# Mutating an antibody against IorB

The target is the archaeal indolepyruvate oxidoreductase subunit IorB: MKMIKNILIAGVGGQGILFISNILGNAAIVQNLSVRASETHGMAQRGGSVVSHIRIGSARAPLIPHGEVDYLVALEPVEALRYLSYISKKCRALVSTFRIVPSAAQSGIGIYPPLEDILENLMRYAEVFPVDAYSLAKRAGNPLTGNTVMLGALSTMEDFPLRQDVLKEILLSQVSPETADINLRAFELGRIAVKK

The starting binder is an antibody Fv: VH: EVKLQESGPSLVKPSQTLSLTCSVTGDSITVSEWSWIRQFPGNRLEYMGFVLGFDFTYYNPSLKSRISITRDTSKNQYYLDLNSVTTEDTAVYYCANLENLYWGQGTTVTVSS VL: DIELTQSPATLSVTPGNSVSISCRASQSLLNYNGDNDLFWYQQKSHESPRLLIKYASTLLSGIPSRFSGSGSGTDFTLSINSVETEDLAVYFCQQALEALVTFGGGTKLEIK

Co-folded model of the target and the binder:
Amino acid sequence: MKMIKNILIAGVGGQGILFISNILGNAAIVQNLSVRASETHGMAQRGGSVVSHIRIGSARAPLIPHGEVDYLVALEPVEALRYLSYISKKCRALVSTFRIVPSAAQSGIGIYPPLEDILENLMRYAEVFPVDAYSLAKRAGNPLTGNTVMLGALSTMEDFPLRQDVLKEILLSQVSPETADINLRAFELGRIAVKK
Amino acid sequence: EVKLQESGPSLVKPSQTLSLTCSVTGDSITVSEWSWIRQFPGNRLEYMGFVLGFDFTYYNPSLKSRISITRDTSKNQYYLDLNSVTTEDTAVYYCANLENLYWGQGTTVTVSS
Amino acid sequence: DIELTQSPATLSVTPGNSVSISCRASQSLLNYNGDNDLFWYQQKSHESPRLLIKYASTLLSGIPSRFSGSGSGTDFTLSINSVETEDLAVYFCQQALEALVTFGGGTKLEIK
């Protein structure tokens, strides 16, 4: 039984990856589960790429071995393609459809392929759940809550080790009272988006 | 220090397949976009395509019926195959990583009978 | 396809004088973030291209400050103030607004 569940969150700087990682880590602690969380930035030359490794269970190392990611959460679509070597055969990939085109802050020149081609390629390697996180976050009341939308979607995945009520409790402890309703709506919209 | 090195034949006959290798040292080819770009006589540059991830590719539509870009992560190499070449494919061929601003030295390929 | 038209095709200059190279795009290169996806390269004889300017106006580290870029939308300019003999090269603009990257035809800078 022993299950280690490995979650990889991929995106670019400013997308609130650390916020989601902290919620997952704290929820695991509340549920008396071992957890290791590590953030790595892409090589400096790639500019902007951020990856968080979250391992729930009795993991020996902070980084997920290649081929062992159970849940891939891509807050930016093309970033999912960068980390396919990490996914397991049964990986479930939640992929935000909100594209962040390369910007002047990046060190080089990124080429952004068509979204449909990205999704088609990912589907060869994982069960892909595309989520229009930006539009759902706007409906929740703040476009910056796309990461919370994706957390809600993640919470519905089969065999996911963290309870939705615990995730919501931790989420609410991490935000101001003024934004609590927005974040709960964002979480719920994410849950609904991936069922079916 | 990252280095890109093109290798392959300098002369290819019309109707054959042009095959080039880019060997990369100092960086892994698994997480960035790795491109082929060619330069014709007269200086015109043409973007040919890239490979990303396992086998995601984007190709210049003008080449799509003839081009293949692949990679071998165990050798840290990526490849260009261009089918059915003509004399108009004579060019200097560069491997490049535009995300990290790496260019190879270029290799001249002449298509001639 | 986004066409980039450079002018002039050839430019001769006495060292110490300033020059400007034009790049005109067939459509606006302004992306969703408000950045212009226009890049300038220098290529010396027998060398691969070298990026000078990213996003129309941002000078890369290590590039002399006599190089600058300006423009927005469809019209862009590379300027070289006080040209030096080492600036002998072909200069290219490039766009990456679309996945199909395209280049301008090049401008050859000759030193009198």
């Amino acid at each position: 039984m022993k299950m280690i569940k490995n979650i990889l969150i991929a995106g670019v700087g400013g997308q609130g990856i650390l916020f989601i990682s902290n919620i997952l880590g704290n929820a695991a602690i509340v549920q008396n589960l071992s957890v290791r969380a590590s953030e790595t930035h892409g090589m400096a030359q790639r500019g902007g790429s951020v990856v968080s490794h979250i391992r729930i269970g009795s993991a020996r190392a902070p980084l997920i071995p290649h081929g062992e990611v159970d849940y891939l959460v891509a807050l930016e679509p093309v970033e999912a393609l960068r980390y396919l070597s990490y996914i397991s055969k049964k990986c479930r990939a939640l992929v935000s459809t909100f594209r962040i085109v390369p910007s002047a802050a990046q060190s080089g020149i990124g080429i952004y392929p068509p979204l449909e081609d990205i999704l088609e390629n990912l589907m060869r390697y994982a069960e892909v759940f595309p989520v229009d996180a930006y539009s759902l976050a706007k409906r929740a009341g703040n476009p910056l809550t796309g990461n919370t939308v994706m957390l809600g979607a993640l919470s519905t995945m089969e065999d996911f080790p963290l309870r939705q009520d615990v995730l919501k409790e931790i989420l609410l402890s991490q935000v101001s009272p003024e934004t609590a309703d927005i974040n709960l709506r964002a979480f719920e919209l994410g849950r609904i988006a991936v069922k079916k | 220090e990252v280095k890109l090195q093109e290798s392959g034949p300098s002369l290819v006959k019309p109707s054959q397949t042009l095959s080039l290798t880019c060997s990369v040292t100092g960086d892994s080819i698994t997480v960035s976009e790795w491109s082929w770009i060619r330069q014709f006589p007269g200086n015109r540059l043409e973007y040919m395509g890239f490979v990303l991830g396992f086998d995601f590719t984007y190709y210049n539509p003008s080449l799509k019926s003839r081009i293949s870009i692949t990679r071998d992560t165990s050798k840290n190499q990526y490849y260009l195959d261009l089918n059915s070449v003509t004399t108009e494919d004579t060019a200097v061929y560069y491997c490049a990583n535009l995300e990290n601003l790496y260019w190879g030295q270029g290799t001249t390929v002449t298509v001639s009978s | 396809d986004i066409e980039l038209t450079q002018s002039p095709a050839t430019l001769s200059v006495t060292p110490g004088n300033s020059v400007s190279i034009s790049c005109r795009a067939s459509q606006s290169l302004l992306n969703y973030n408000g950045d212009n996806d226009l890049f300038w390269y220098q290529q010396k004889s027998h060398e691969s291209p070298r990026l000078l300017i990213k996003y129309a106006s941002t000078l890369l580290s290590g590039i002399p400050s006599r190089f600058s870029g300006s423009g927005s939308g469809t019209d862009f300019t590379l300027s070289i103030n006080s040209v030096e003999t080492e600036d002998l090269a072909v200069y290219f603009c490039q766009q990456a607004l679309e996945a199909l990257v395209t280049f301008g035809g090049g401008t050859k800078l000759e030193i009198k």

The target site combines a helical face, including L81, R82, L84, N121, R124 and Y125, with a loop running from R99 to P113. Binder residues are marked VH or VL and numbered sequentially along each chain. Every structure and binding change here is a computational prediction, not a laboratory observation. Each step mutates the current lead, initially the starting design.

## Step 1: VH F56->L + VL D35->S + VL A96->S

What happens when leucine replaces a CDR-H2 ring, alongside two new serines?

Result: The variant ranks far lower. VH F56 lay against target L81, P113, D117, I118 and N121, VL D35 hydrogen-bonded to the target A104 backbone, and VL A96 grazed target I109. Lost packing may contribute, but the variant cannot be placed reliably.

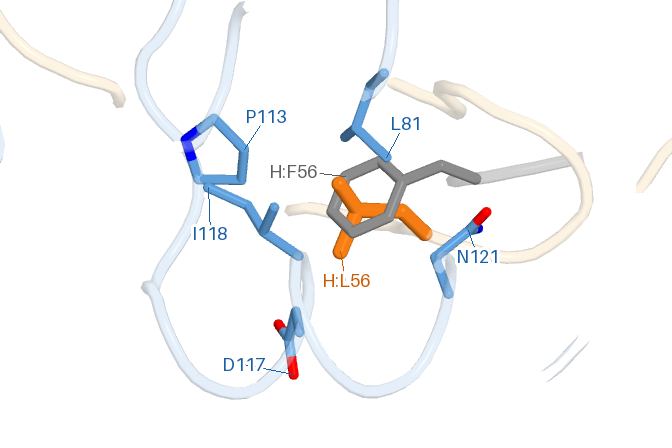
VH F56->L, old side chain gray and new orange, with target L81, P113 and N121 in blue. Each close-up shows one of several predicted models, with close polar atoms joined by dashes; only those that persist from model to model count as bonds in the text.

## Step 2: VH V31->T + VH F54->P + VL V101->L

How does a CDR-H2 proline fare with two milder mutations?

Result: A weaker binder is expected. VH F54 covered target L84, S85 and Y125, whereas proline reaches only L84. That loss may outweigh a new hydrogen bond from VH T31 to the target M43 backbone. VL L101 preserves the contact with target I111.

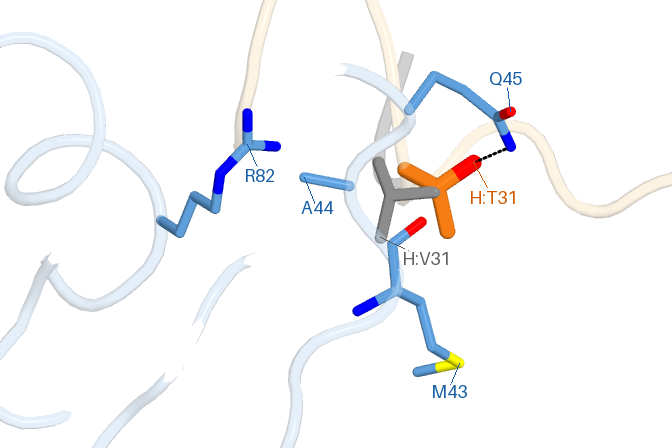
VH V31->T near target M43 and R82, with the old binder overlaid on the new pose.

## Step 3: VH L52->F + VH D55->Y

What do extra aromatic rings do in CDR-H2?

Result: The ranking falls sharply. VH L52 rested on target L81, while VH D55 hydrogen-bonded to target N121 and Y125 and formed a salt bridge with R124. Tyrosine lacks that negative charge, a plausible cost, although the new geometry is uncertain.

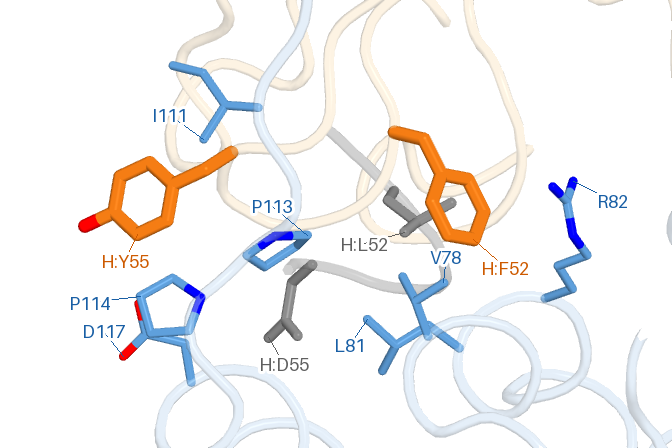
VH L52->F + VH D55->Y beside target L81, R82 and P113.

## Step 4: VH D27->S + VH S32->A + VL N33->T

Do modest trims in CDR-H1 and CDR-L1 matter?

Result: This design ranks much lower. VH D27 and VH S32 only brushed the target, and VL N33 hydrogen-bonded to the target V101 backbone. Without a dependable new pose, those contacts do not explain so large a drop.

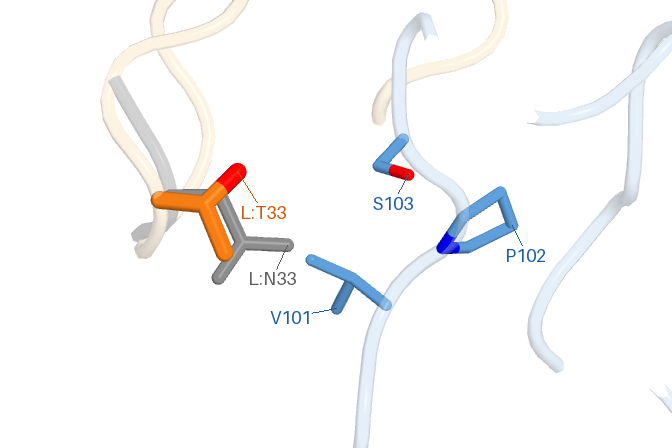
VL N33->T overlaid on the earlier pose, near target V101, P102 and S103.

## Step 5: VH S32->I + VH F54->Y + VL N31->D

What follows from adding bulk, a hydroxyl and a charge?

Result: Much weaker binding is predicted. VH S32 skimmed target R82, VH F54 met target L84, and VL N31 lay against target V101. Crowding, or polar groups stranded against hydrocarbon, could be responsible, but no trustworthy structure emerges.

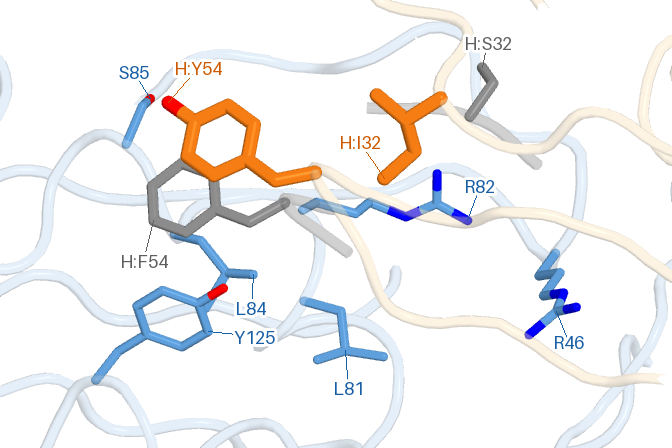
VH F54->Y + VH S32->I with target R82, L84 and Y125.

## Step 6: VH F56->H + VL D35->N + VL K54->R

Are similar-looking side chains interchangeable here?

Result: Together they rank far lower. In the lead, VL D35 and framework VL K54 hydrogen-bond to the target loop's backbone. Histidine is also more polar than VH F56 and may suit target L81 and P113 poorly. The variant's own contacts are unresolved.

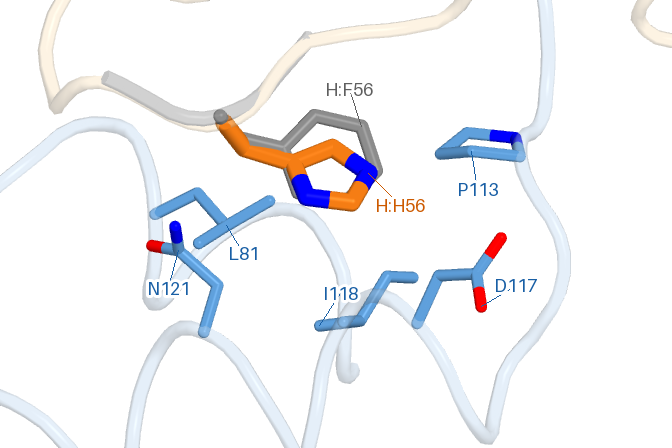
VH F56->H overlaid on the earlier pose, among target L81, P113 and I118.

## Step 7: VH L52->N + VH Y58->N

What if CDR-H2 carries two asparagines?

Result: The variant is expected to be a far weaker binder. VH L52 and VH Y58 leaned on target L81 and P114, respectively. Small amides probably cover these nonpolar surfaces poorly, though the model settles on no clear arrangement.

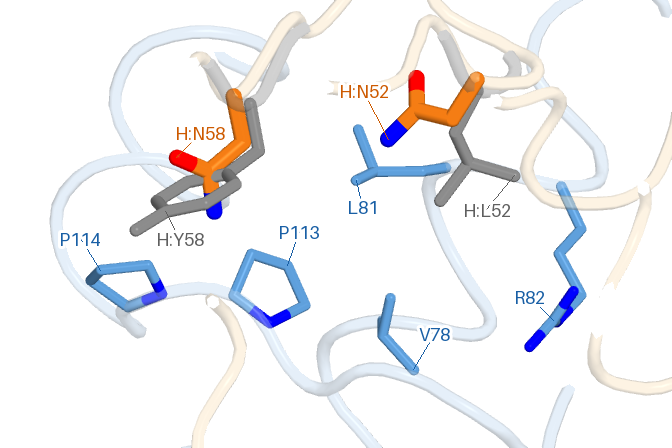
VH L52->N + VH Y58->N overlaid on the earlier pose, by target L81 and P114.

## Step 8: VH L52->F + VH L101->F + VL Y55->V

How does adding rings to VH and removing one from VL play out?

Result: It ranks far below the lead. VH L52 and VH L101 met target L81 and G108, while VL Y55 covered target S103 and A104, hydrogen-bonding to the former's backbone. VH L52->F has now accompanied two large drops, hinting at limited room, but neither isolates it or yields a reliable pose.

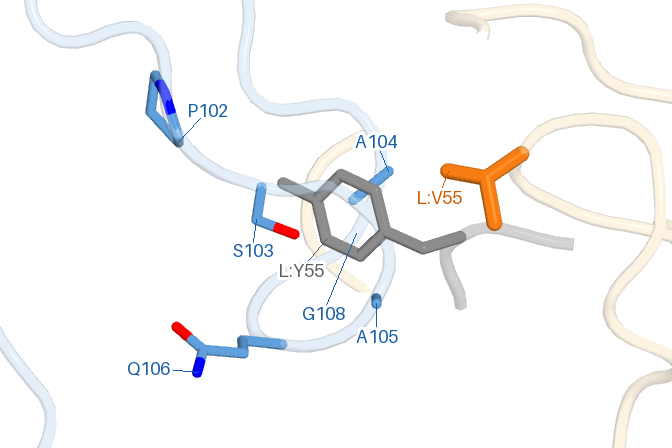
VL Y55->V beside target P102, S103 and A104.

## Step 9: VH V31->W + VH E33->R + VH F54->V

What comes of reversing a charge while resizing two hydrophobic residues?

Result: A much weaker binder is predicted. VH V31 contacted target R82, VH E33 hydrogen-bonded to the target I111 backbone, and VH F54 covered target L84. Tryptophan or arginine might crowd the interface, but their placement is uncertain.

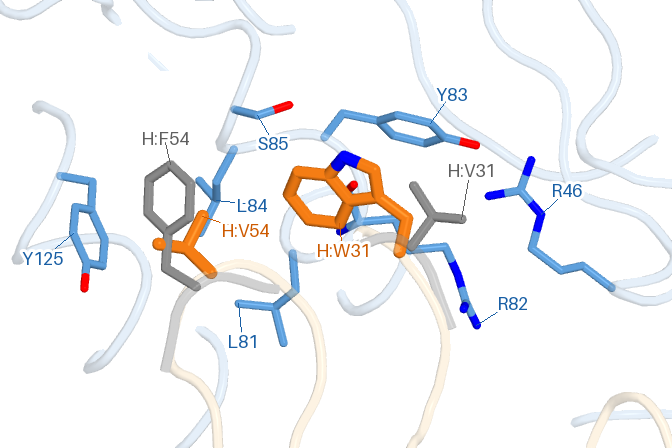
VH V31->W + VH F54->V overlaid on the earlier pose, near target R82, L84 and Y125.

## Step 10: VH T30->E + VH F54->L

What about glutamate in CDR-H1 with leucine in CDR-H2?

Result: The pair ranks higher and becomes the current lead. VH T30 hardly reached target R82, whereas the longer glutamate hydrogen-bonds to target H66 and S85. VH L54 still covers target L84, S85 and Y125, so that packing needs no ring. Elsewhere, VH V31 gains target Y83 and VH F56 loses target I118. The new hydrogen bonds plausibly help, though neither mutation is tested alone.

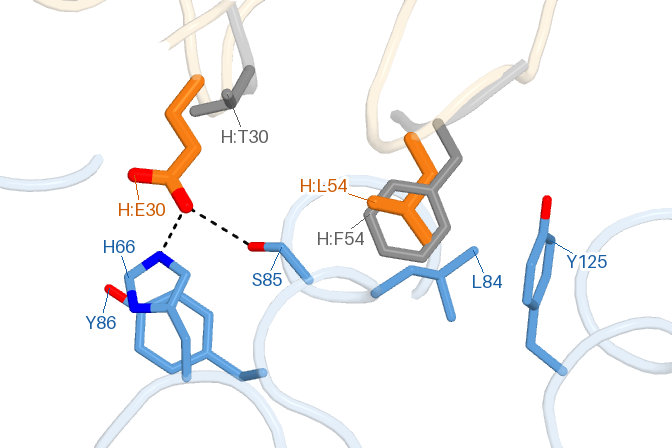
VH F54->L + VH T30->E with target H66, L84, S85 and Y125.

## Step 11: VH E33->M + VL D35->E + VL L100->N

What if one acid is removed, another lengthened, and CDR-L3 made more polar?

Result: A stronger binder is expected, and all three mutations carry forward. VH M33 gives up a hydrogen bond but stays against target I111, perhaps sparing the cost of burying a charge. VL D35 only skimmed the target loop in the previous lead; glutamate nestles against target S103 and A104 and hydrogen-bonds to the latter's backbone. VL position 100 has no persistent target contact either way, and VH E99 loses its backbone bond to target I109.

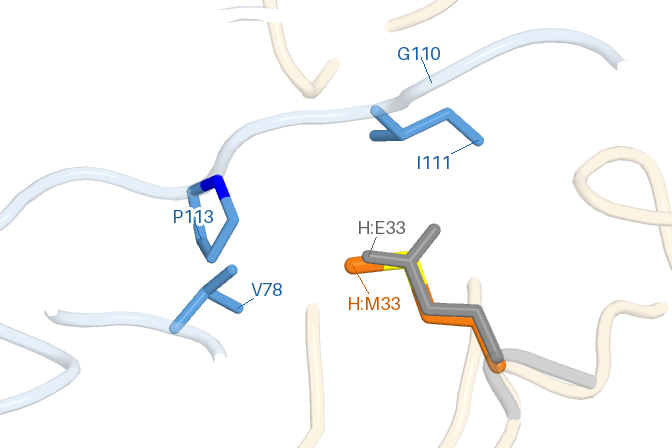
VH E33->M near target V78, G110 and I111.

## Step 12: VH L54->N + VH F56->Q + VH L98->I

How do amides in CDR-H2 combine with isoleucine in CDR-H3?

Result: They rank far lower. VH L54 and VH F56 covered largely nonpolar target surface, including L81 and L84, which amides probably suit less well. VH L98 bonded backbone to backbone with target I109; the prediction is too uncertain to say whether isoleucine does.

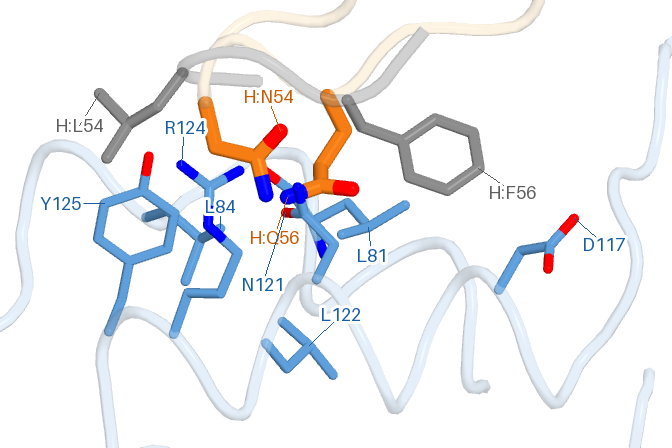
VH F56->Q + VH L54->N overlaid on the earlier pose, by target L81, L84 and Y125.

## Step 13: VH F50->M + VH N100->R

What do two long, flexible side chains change?

Result: The ranking is about level, so the lead stays. VH M50 keeps target P113 but loses I111, and VH R100 abandons asparagine's packing and hydrogen bond with target R46. These contacts may be dispensable, or offset in ways the structure does not reveal.

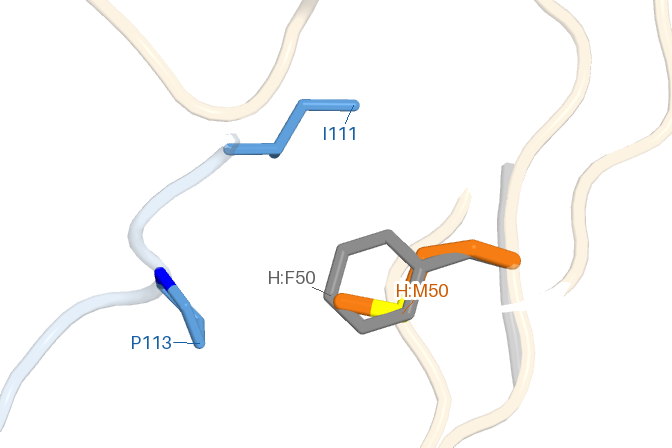
VH F50->M beside target I111 and P113.

## Step 14: VH L98->N + VH L101->H

How does a more polar CDR-H3 fare?

Result: It ranks lower. VH N98 retains the backbone bond to target I109 and adds packing there. VH L101 sat against target G108 and I109, but histidine merely brushes S107 and G108, and VL E35 slips off target S103. Looser coverage of the loop is a likely cause.

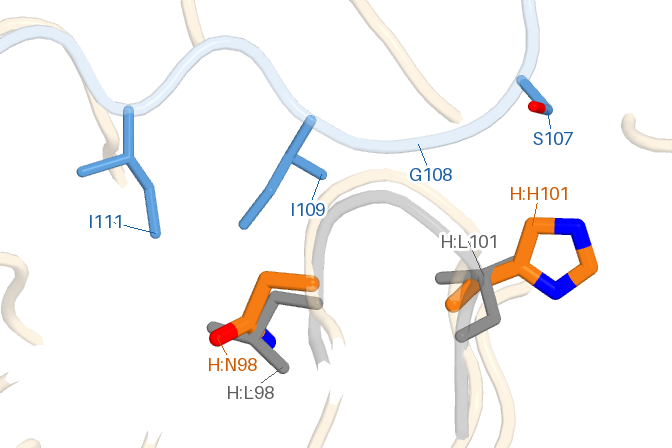
VH L98->N + VH L101->H with target S107, G108 and I109.

## Step 15: VH F56->T + VL A99->S + VL V101->L

What does threonine in CDR-H2 do alongside two CDR-L3 mutations?

Result: Predicted binding is far weaker. VH T56 hydrogen-bonds to target N121 but loses the ring's contacts with L81, P113 and D117. VH Y47, VH F50 and VH L54 also shed packing. Contacts at both VL positions are unchanged, which suggests, without proving, that the missing ring matters most.

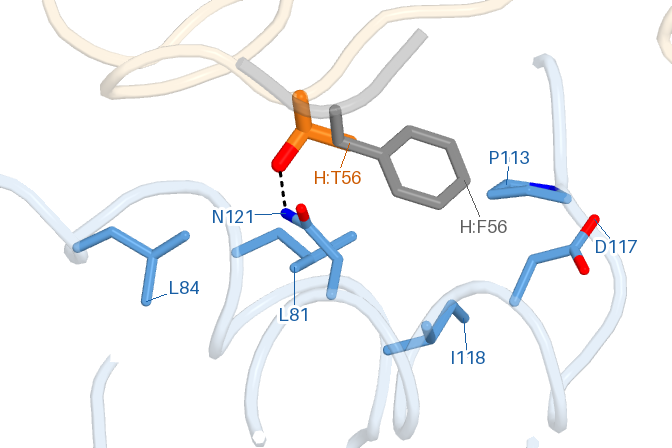
VH F56->T among target L81, P113 and N121.

## What this target wants

The best design combines VH T30->E + VH E33->M + VH F54->L + VL D35->E + VL L100->N and ranks far higher than the start, with a confidently modelled interface.

Its sequence is: VH: EVKLQESGPSLVKPSQTLSLTCSVTGDSIEVSMWSWIRQFPGNRLEYMGFVLGLDFTYYNPSLKSRISITRDTSKNQYYLDLNSVTTEDTAVYYCANLENLYWGQGTTVTVSS VL: DIELTQSPATLSVTPGNSVSISCRASQSLLNYNGENDLFWYQQKSHESPRLLIKYASTLLSGIPSRFSGSGSGTDFTLSINSVETEDLAVYFCQQALEANVTFGGGTKLEIK

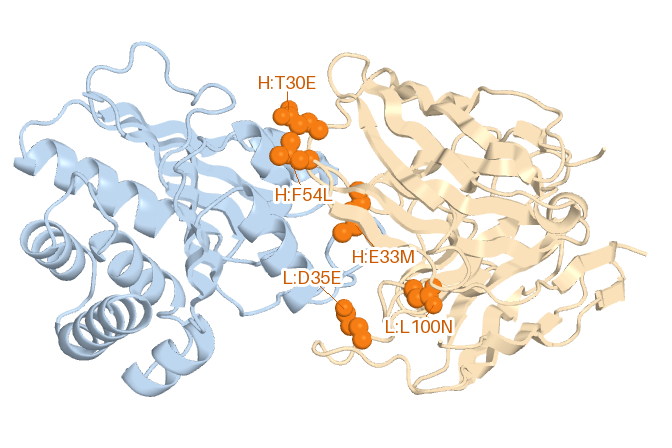
The whole final complex, target pale blue and binder pale orange, with mutated side chains as orange spheres.

On the helical face, the predictions favor hydrophobic VH L52, VH L54 and VH F56 over target L81, L84 and Y125. Acids border this patch: VH E30 reaches target H66 and S85, VH D55 pairs with target R124, and VH E99 with target R82.

Along the loop, they favor nonpolar cover for target I109 and I111, as from VH L101 and VH M33, plus hydrogen bonds to the target backbone from VL E35 and VL K54.

They disfavor replacing the VH F56 ring or VH L52, removing the VH D55 charge, and making the hydrophobic contacts polar. Because mutations always come in groups here, each of these preferences remains an inference.